# Designing a minibinder against a MaoC family dehydratase

This site on a MaoC family dehydratase from Pseudomonadota consists mostly of strands and loops, where oily side chains lie among charged ones. A binder has to cover the former without stranding polar groups away from water. All structures and binding outcomes here were computed, and none was checked by experiment.

Target: MAGLYFEDFEPGNVYRHEVTRTVTLADSIQFACLCMETEPTYIDEDWAKRNGRHGRIEVYPYYALAIVMAVQVTELTQGTTLGNLAMGGITFPHPVFPGDSLRGQTTILGKTVSKSKADRGVVEFFHEGFNQEGKLIASCMRKGMMLRRHPRV

Starting 90-residue binder: MEELFEELVSLQKQIAAIRQKGAEDGKMSKKDLKRFISLLKQEMRVIRKIVKLNPSKEIYEEKHDLLVLNISFSANGFDDDDDGFFSGFN

This is the structural model for those sequences.
């Protein structure tokens, strides 16, 4: 239930997250519309059938990324993060389709103590999402500010 | 262009191998982690080259089945004075 503290993260640790979920067409279209997305591949099933690269509507990639980022929260960061400093290196190697089930994994790339604040440090996360066939559907590097369990004196 | 996509696929295969071993073990060795980080950096450099050439979305999807979103990245990785604070999801 609670997240980990800065001291708990060791570079090289790999967390396979237990939370999974199916993504539905309705949720994906709703998310895309909230974002004012107009690319028909994500919002127009008839268009995607006739013109889409894969001949079917695709799940909005930012929605899939949001799921990948969210599934790690209860295991890693809930109640112990001070926020995101940066996100980068985002890729979408394999498309997501309605009905796919997504699972996440996080690798700890490194960490850096805060020189100016005794109660925190920066953890470098690499988040990866996979579909039910084990194909990588999203990846993201993220720098998160994490509370220390024991502030420096 | 074609050479860049082939390089990208090769990097991704090497990354996947280390990822799977790390997932099975619950941890990457120091050697594997160092190589993993190096490969991730090389992958991003290749992706940036591909994006700079500005290929169409169809070319990306056909050649590599990849939609690339390149958000601002630090050239030195996540090197930050840690005086900054972002408020965001997570």

Each round mutated the working design, the best binder so far, and was compared with it. Residues belong to the binder unless marked as the target's.

## Round 1: Leu33 to Phe, Lys57 to Asp, Phe89 to Val

Leu33, in the second helix, lay against target Pro11, Gly12 and Leu109; loop residues Lys57 and Phe89 had no stable partners. The mutations were predicted to destabilize the complex severely. No reliable pose emerged, leaving the cause unclear.

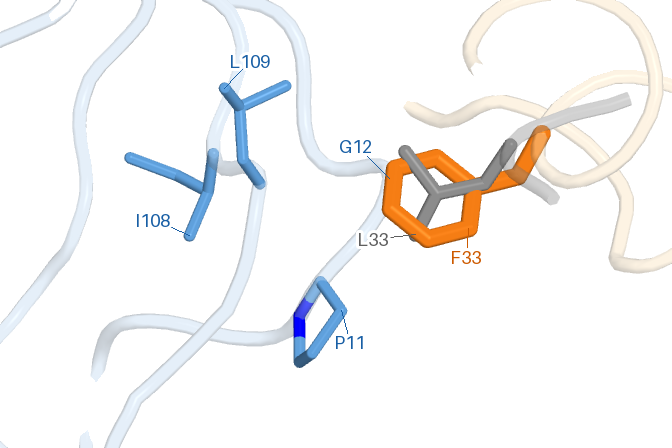
Leu33 to Phe near target Pro11, Gly12 and Leu109, with the old side chain gray, the new one orange and target residues blue. Each close-up shows one of several predicted models, with close polar atoms joined by dashes; the discussion ignores those that don't recur across predictions.

## Round 2: Phe36 to Pro, Phe78 to Trp

Phe36 covered target Thr107, Leu109 and Phe126, while Phe78, in a loop, met target Met141. The pair was predicted to be very harmful. The binder could not be placed with confidence, perhaps because proline both removes the aromatic ring and disrupts the helix.

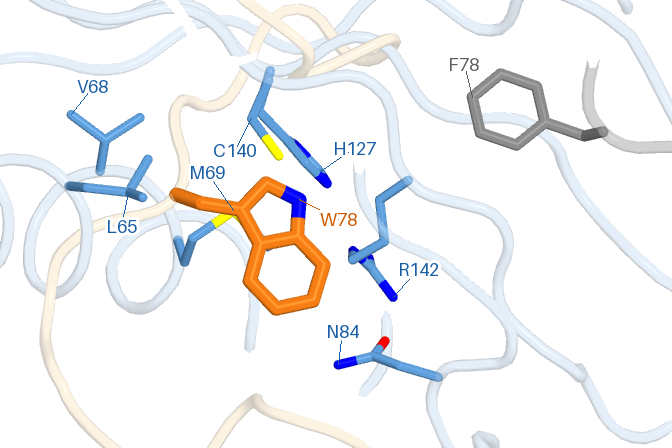
Phe78 to Trp, laid onto the earlier design's pose, near target Met69, Asn84 and Arg142.

## Round 3: Ala23 to Asp, Phe78 to Arg

Ala23, in the first helix, touched target Arg16, and Phe78 rested on target Met141. The modelled interface deteriorated. Asp23 formed a salt bridge with target Arg16, but Arg78 only grazed target Leu85. The ion pair may not have repaid the lost hydrophobic packing.

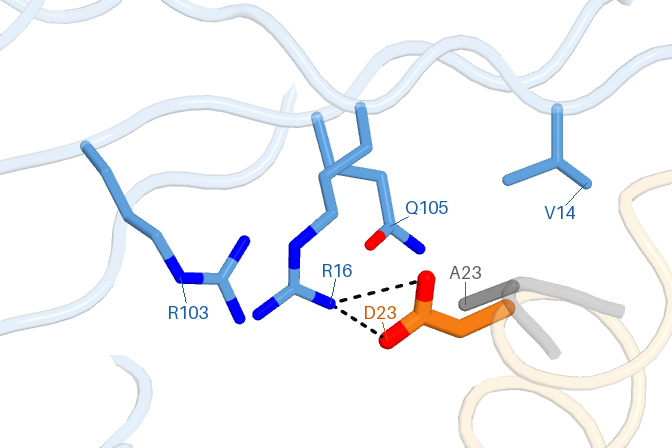
Ala23 to Asp beside target Arg16 and Gln105.

## Round 4: Leu33 to Phe, Leu67 to Ile, Phe89 to Val

Leu33 contacted target Pro11, Gly12 and Leu109, Leu67 in the second strand brushed target Phe92, and Phe89 had no regular partner. This variant was expected to be a much weaker binder. Phe33 kept leucine's partners, and Ile67 and Val89 made only glancing contacts, which did not explain the decline. Val89, shared with round 1, was one suspect.

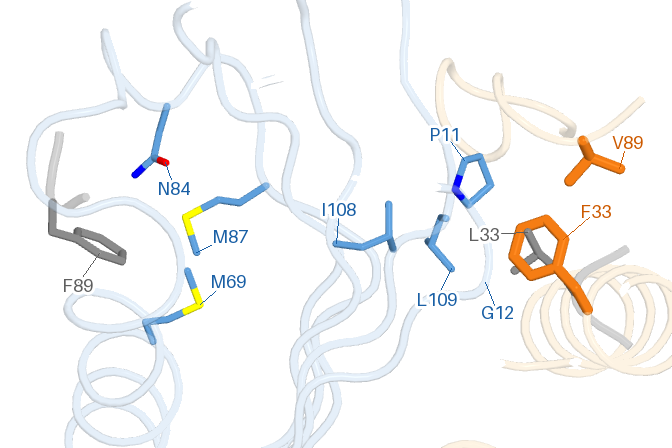
Leu33 to Phe and Phe89 to Val, with target Pro11, Gly12, Met87 and Leu109.

## Round 5: Arg19 to His, Asp79 to Lys

Arg19, in the first helix, lay over target Phe130 and formed a salt bridge with target Glu128; Asp79, in a loop, made no lasting contact. A large destabilization was predicted. With no dependable pose, the effects of replacing arginine and reversing the loop charge could not be separated.

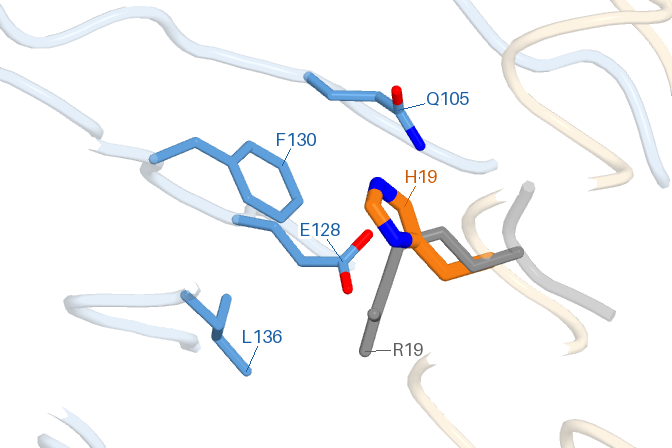
Arg19 to His near target Glu128 and Phe130.

## Round 6: Arg19 to Leu, Gly26 to Leu, Asp65 to Asn

Arg19 paired with target Glu128, Gly26 made a backbone hydrogen bond with target Val14, and Asp65 skimmed target Pro93 and His94. The modelled interface deteriorated sharply, and no convincing pose remained. Leucine offers glutamate no polar partner, and it may not tolerate the loop geometry that glycine allows.

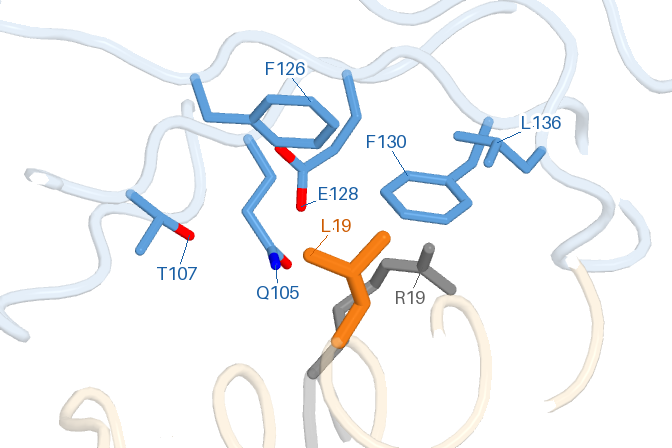
Arg19 to Leu among target Gln105, Glu128 and Phe130.

## Round 7: Arg19 to Ser, Leu33 to Phe, Leu67 to Met

Arg19 met target Glu128 and Phe130, Leu33 met target Pro11, Gly12 and Leu109, and Leu67 just reached target Phe92. The set was predicted to stabilize the complex and became the working design.

In a shifted pose, Ser19 hydrogen-bonded to target Gln105 and Glu128, Phe33 retained leucine's contacts, and Met67 paired its backbone with target Phe92. Gln12, Ile15 and Ala16 also gained packing, suggesting that the small serine let the first helix settle closer. No mutation could take sole credit, but the original salt bridge was dispensable, and Phe33 alone was an unlikely cause of the earlier losses.

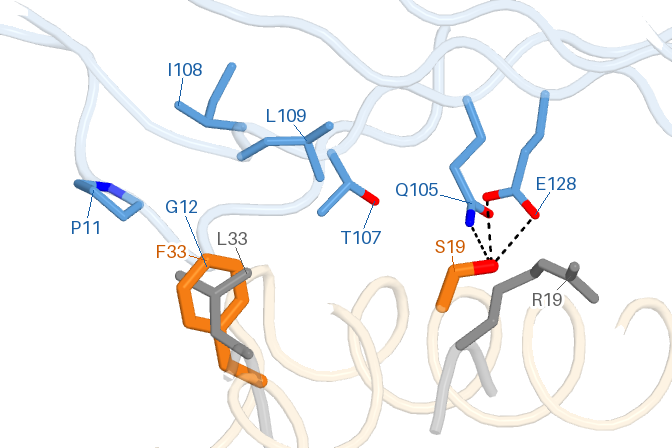
Arg19 to Ser and Leu33 to Phe, with target Gln105, Glu128, Pro11 and Leu109.

## Round 8: Leu66 to Trp, Leu69 to Ile, Asp80 to Lys

In the second strand, Leu66 touched target Pro93, and Leu69 touched target Tyr62 and Phe92. Asp80 hydrogen-bonded to target Ser114. The changes were predicted to be harmless but brought no gain, and were not kept. Trp66 extended to target His94 while Ile69 and Lys80 lost their partners, so the effects may have cancelled.

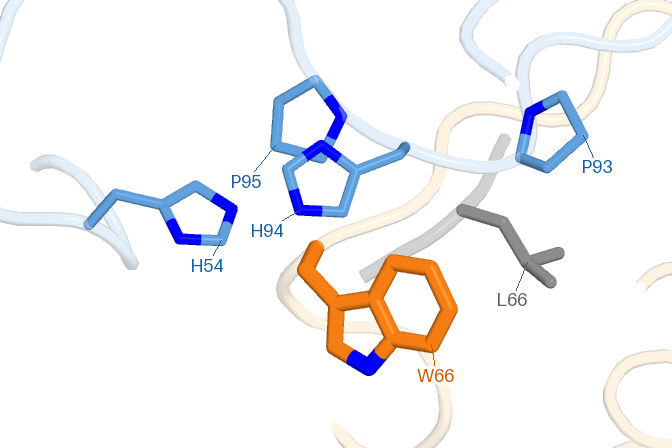
Leu66 to Trp near target Pro93 and His94, with the old binder laid onto the new pose.

## Round 9: Ala16 to Leu, Glu61 to Ser

Ala16, in the first helix, sat against target Phe130 and Leu136; Glu61, in the first strand, scarcely reached target Arg53. The modelled interface improved greatly, and both mutations were carried forward.

Leu16 lay on target Phe130, and Ser61 had no consistent partner. As the pose shifted, Gln12 gained a hydrogen bond to target Thr91 and Ile47 reached target Gly89, though a salt bridge from Lys57 to target Glu39 disappeared. Leucine plausibly covered the aromatic ring better, but neither mutation was tried alone.

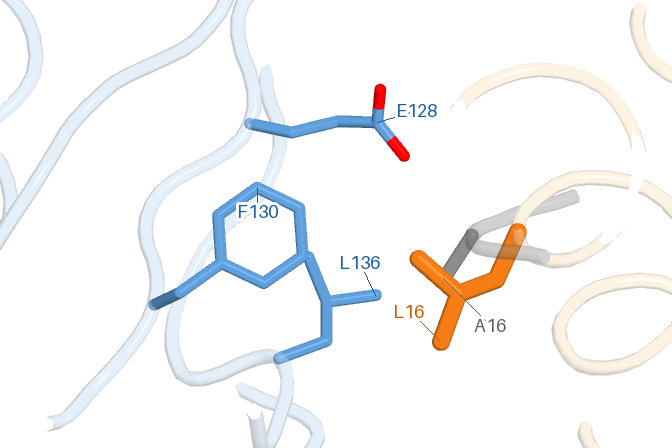
Ala16 to Leu near target Phe130 and Leu136.

## Round 10: Lys27 to Asn, Met28 to Ser, Asp65 to Tyr

Loop residues Lys27 and Met28 lay against target Asn13 and against target Val14 and Thr107, respectively. Asp65 hydrogen-bonded to target His54. A weaker binder was predicted. Asn27 gained hydrogen bonds to target Asn13, but Ser28 kept only its backbone bond to target Gly12, and Tyr65 traded its hydrogen bond for packing on target Arg53 and His54. Losing methionine's nonpolar bulk probably contributed.

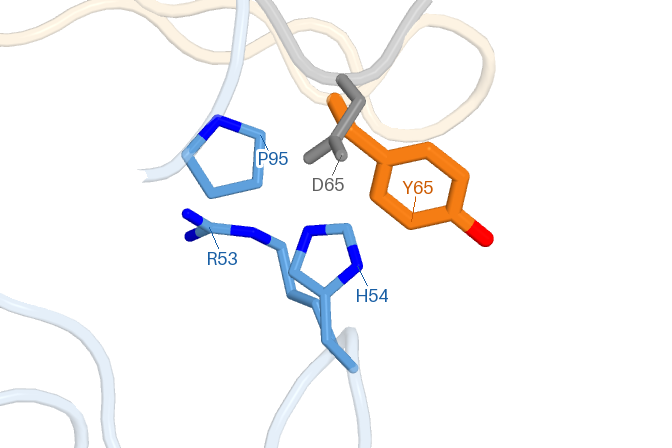
Asp65 to Tyr near target Arg53, His54 and Pro95.

## Round 11: Met67 to Gln, Leu69 to Met

Met67 contacted target Pro61 and Phe92, and Leu69 contacted target Tyr62, Ile90 and Phe92. The pair was predicted to be harmful. Both backbones stayed bonded to the target and Met69 kept leucine's partners, but Gln67 lost target Pro61. An amide may suit this oily patch poorly.

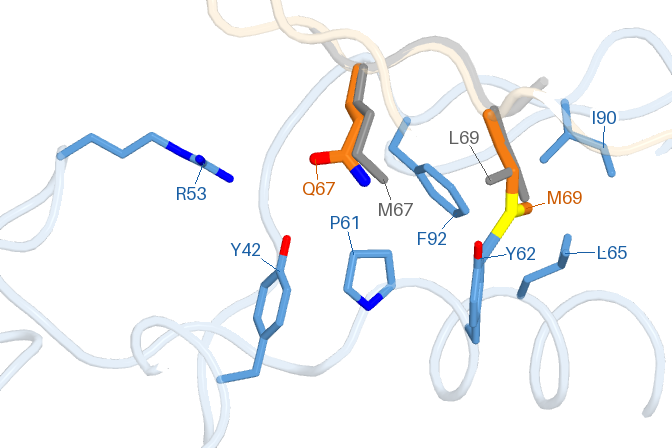
Met67 to Gln and Leu69 to Met around target Pro61, Tyr62, Ile90 and Phe92.

## Round 12: Ile15 to Asp, Val68 to Phe, Asp79 to Asn

Ile15 rested on target Phe126, Val68 lightly touched target Ile90 and Thr91, and Asp79 had no fixed partner. These mutations were predicted to destabilize the complex. Phe68 packed against target Thr91 and Asn79 stayed free, while Asp15 lost the aromatic contact and sat near target Glu128. Repulsion between the acids was a likely cost.

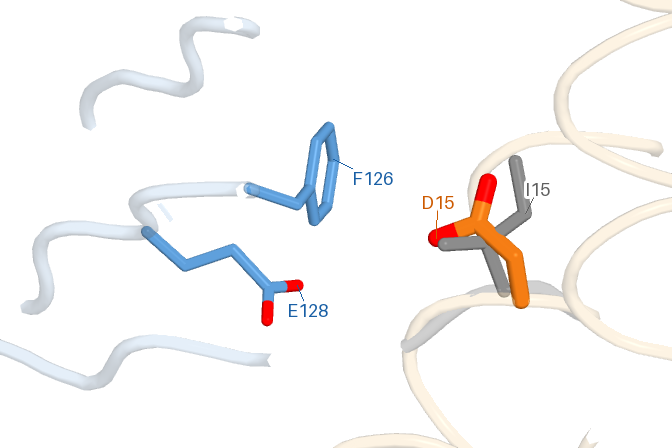
Ile15 to Asp beside target Phe126 and Glu128.

## Round 13: Leu40 to Gln, Met67 to Tyr, Asp80 to Trp

Leu40, in the second helix, spanned target Leu109, Phe126 and Met141. Met67 met target Pro61 and Phe92, and Asp80 grazed target Lys143. The modelled interface worsened. Tyr67 hydrogen-bonded to target Arg53 and Trp80 reached target Ala86, but Tyr67 lost target Pro61 and Gln40 lost target Leu109. Placing polar glutamine in a hydrophobic cluster may have outweighed the gains.

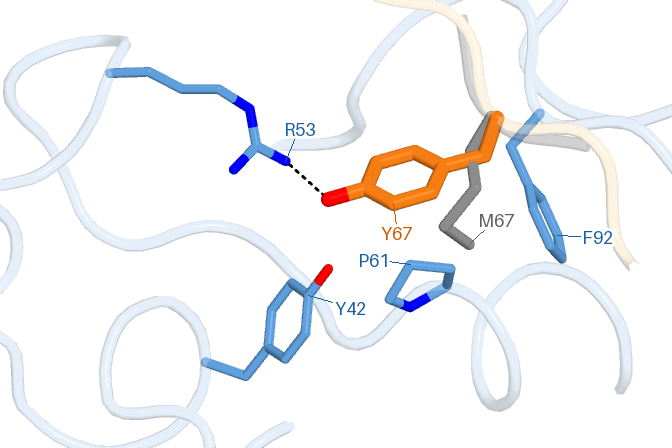
Met67 to Tyr near target Arg53, Pro61 and Phe92.

## Round 14: Gln20 to Leu, Glu58 to Trp, Phe86 to Asp

Gln20 touched target Phe130, and Glu58 hydrogen-bonded to target Tyr62 near the like-charged target Glu37. Phe86, in the tail, lay across target Ala86 to Gly88 and Met141 to Lys143. Predicted binding was essentially unchanged, and the working design stayed. Leu20 kept its contact, Asp86 detached, and Trp58 covered target Pro61, Tyr62 and Phe92. New aromatic packing and relief of repulsion may have offset the tail's loss.

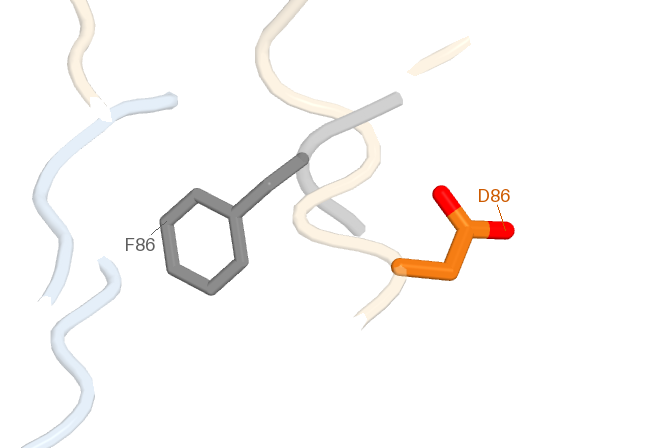
Phe86 to Asp, with the old binder laid onto the new pose and no target residue close enough to draw.

## Round 15: Gln20 to Glu, Met67 to Phe, Ser72 to Val

Gln20 lay on target Phe130, Met67 lay on target Pro61 and Phe92, and Ser72 brushed target Met87 and Gly88. The variant was expected to bind more weakly. Phe67 kept methionine's partners and Val72 remained peripheral, but Glu20 left target Phe130, perhaps because a charge is costly against that ring.

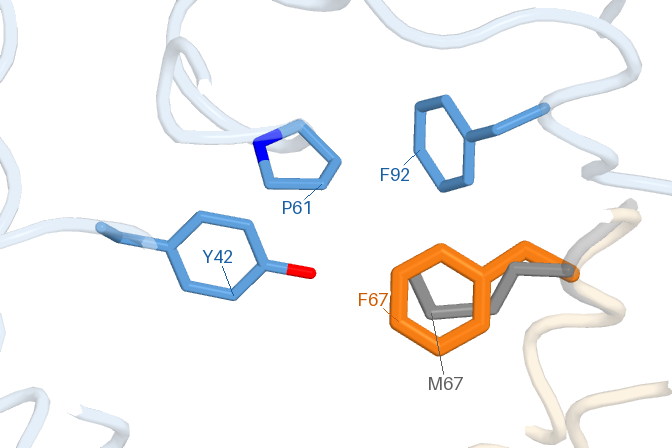
Met67 to Phe beside target Pro61 and Phe92.

## Round 16: Lys57 to Pro, Met67 to Phe, Ala75 to Gly

Lys57 skimmed target Tyr62, Met67 contacted target Pro61 and Phe92, and Ala75 made a backbone hydrogen bond with target Leu85. The combination was predicted to be harmful. Pro57 and Gly75 held no contacts, and Phe67 lost target Pro61. Glycine's flexibility may have loosened the loop.

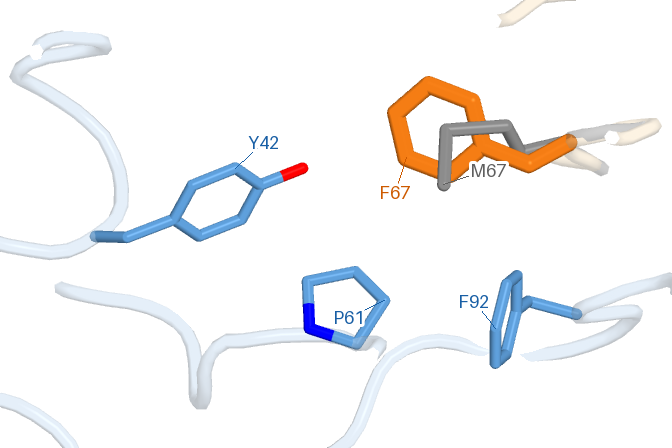
Met67 to Phe near target Tyr42, Pro61 and Phe92.

## What the target wants from a binder

The best design came from round 9 and combined Leu16, Ser19, Phe33, Ser61 and Met67. Its interface was modelled with confidence, and it was expected to be a much stronger binder than the start.

Final sequence: MEELFEELVSLQKQILAISQKGAEDGKMSKKDFKRFISLLKQEMRVIRKIVKLNPSKEIYSEKHDLMVLNISFSANGFDDDDDGFFSGFN

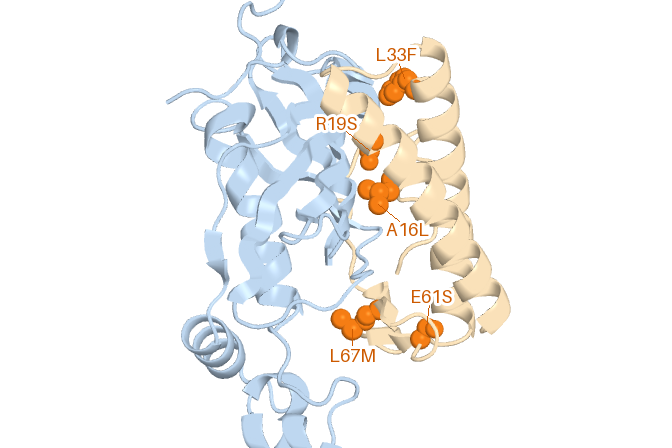
The final complex, target pale blue and binder pale orange, with side chains that differ from the start as orange spheres.

Since mutations came in groups, single-position preferences remained inferences. The predictions favored hydrophobic side chains at binder positions 15, 16, 28, 33, 36 and 40, covering target Val14, Leu109, Phe126, Phe130 and Met141. They also favored a small hydrogen-bonding residue at 19 and an uncharged one at 20.

The favored interface used backbone hydrogen bonds from Gly26 and Met28 to target Val14 and Gly12, and from Met67, Leu69, Phe73 and Ala75 along target Leu85 to Phe92. Flexible, nonpolar methionine appeared to suit position 67, as every variant replacing it fared worse. The contacts of Leu69 and Phe86 could be lost without net cost when others were gained.

The predictions argued against acids near target Glu128 or Phe130, proline within the second helix, and trading hydrophobic packing for a new polar contact.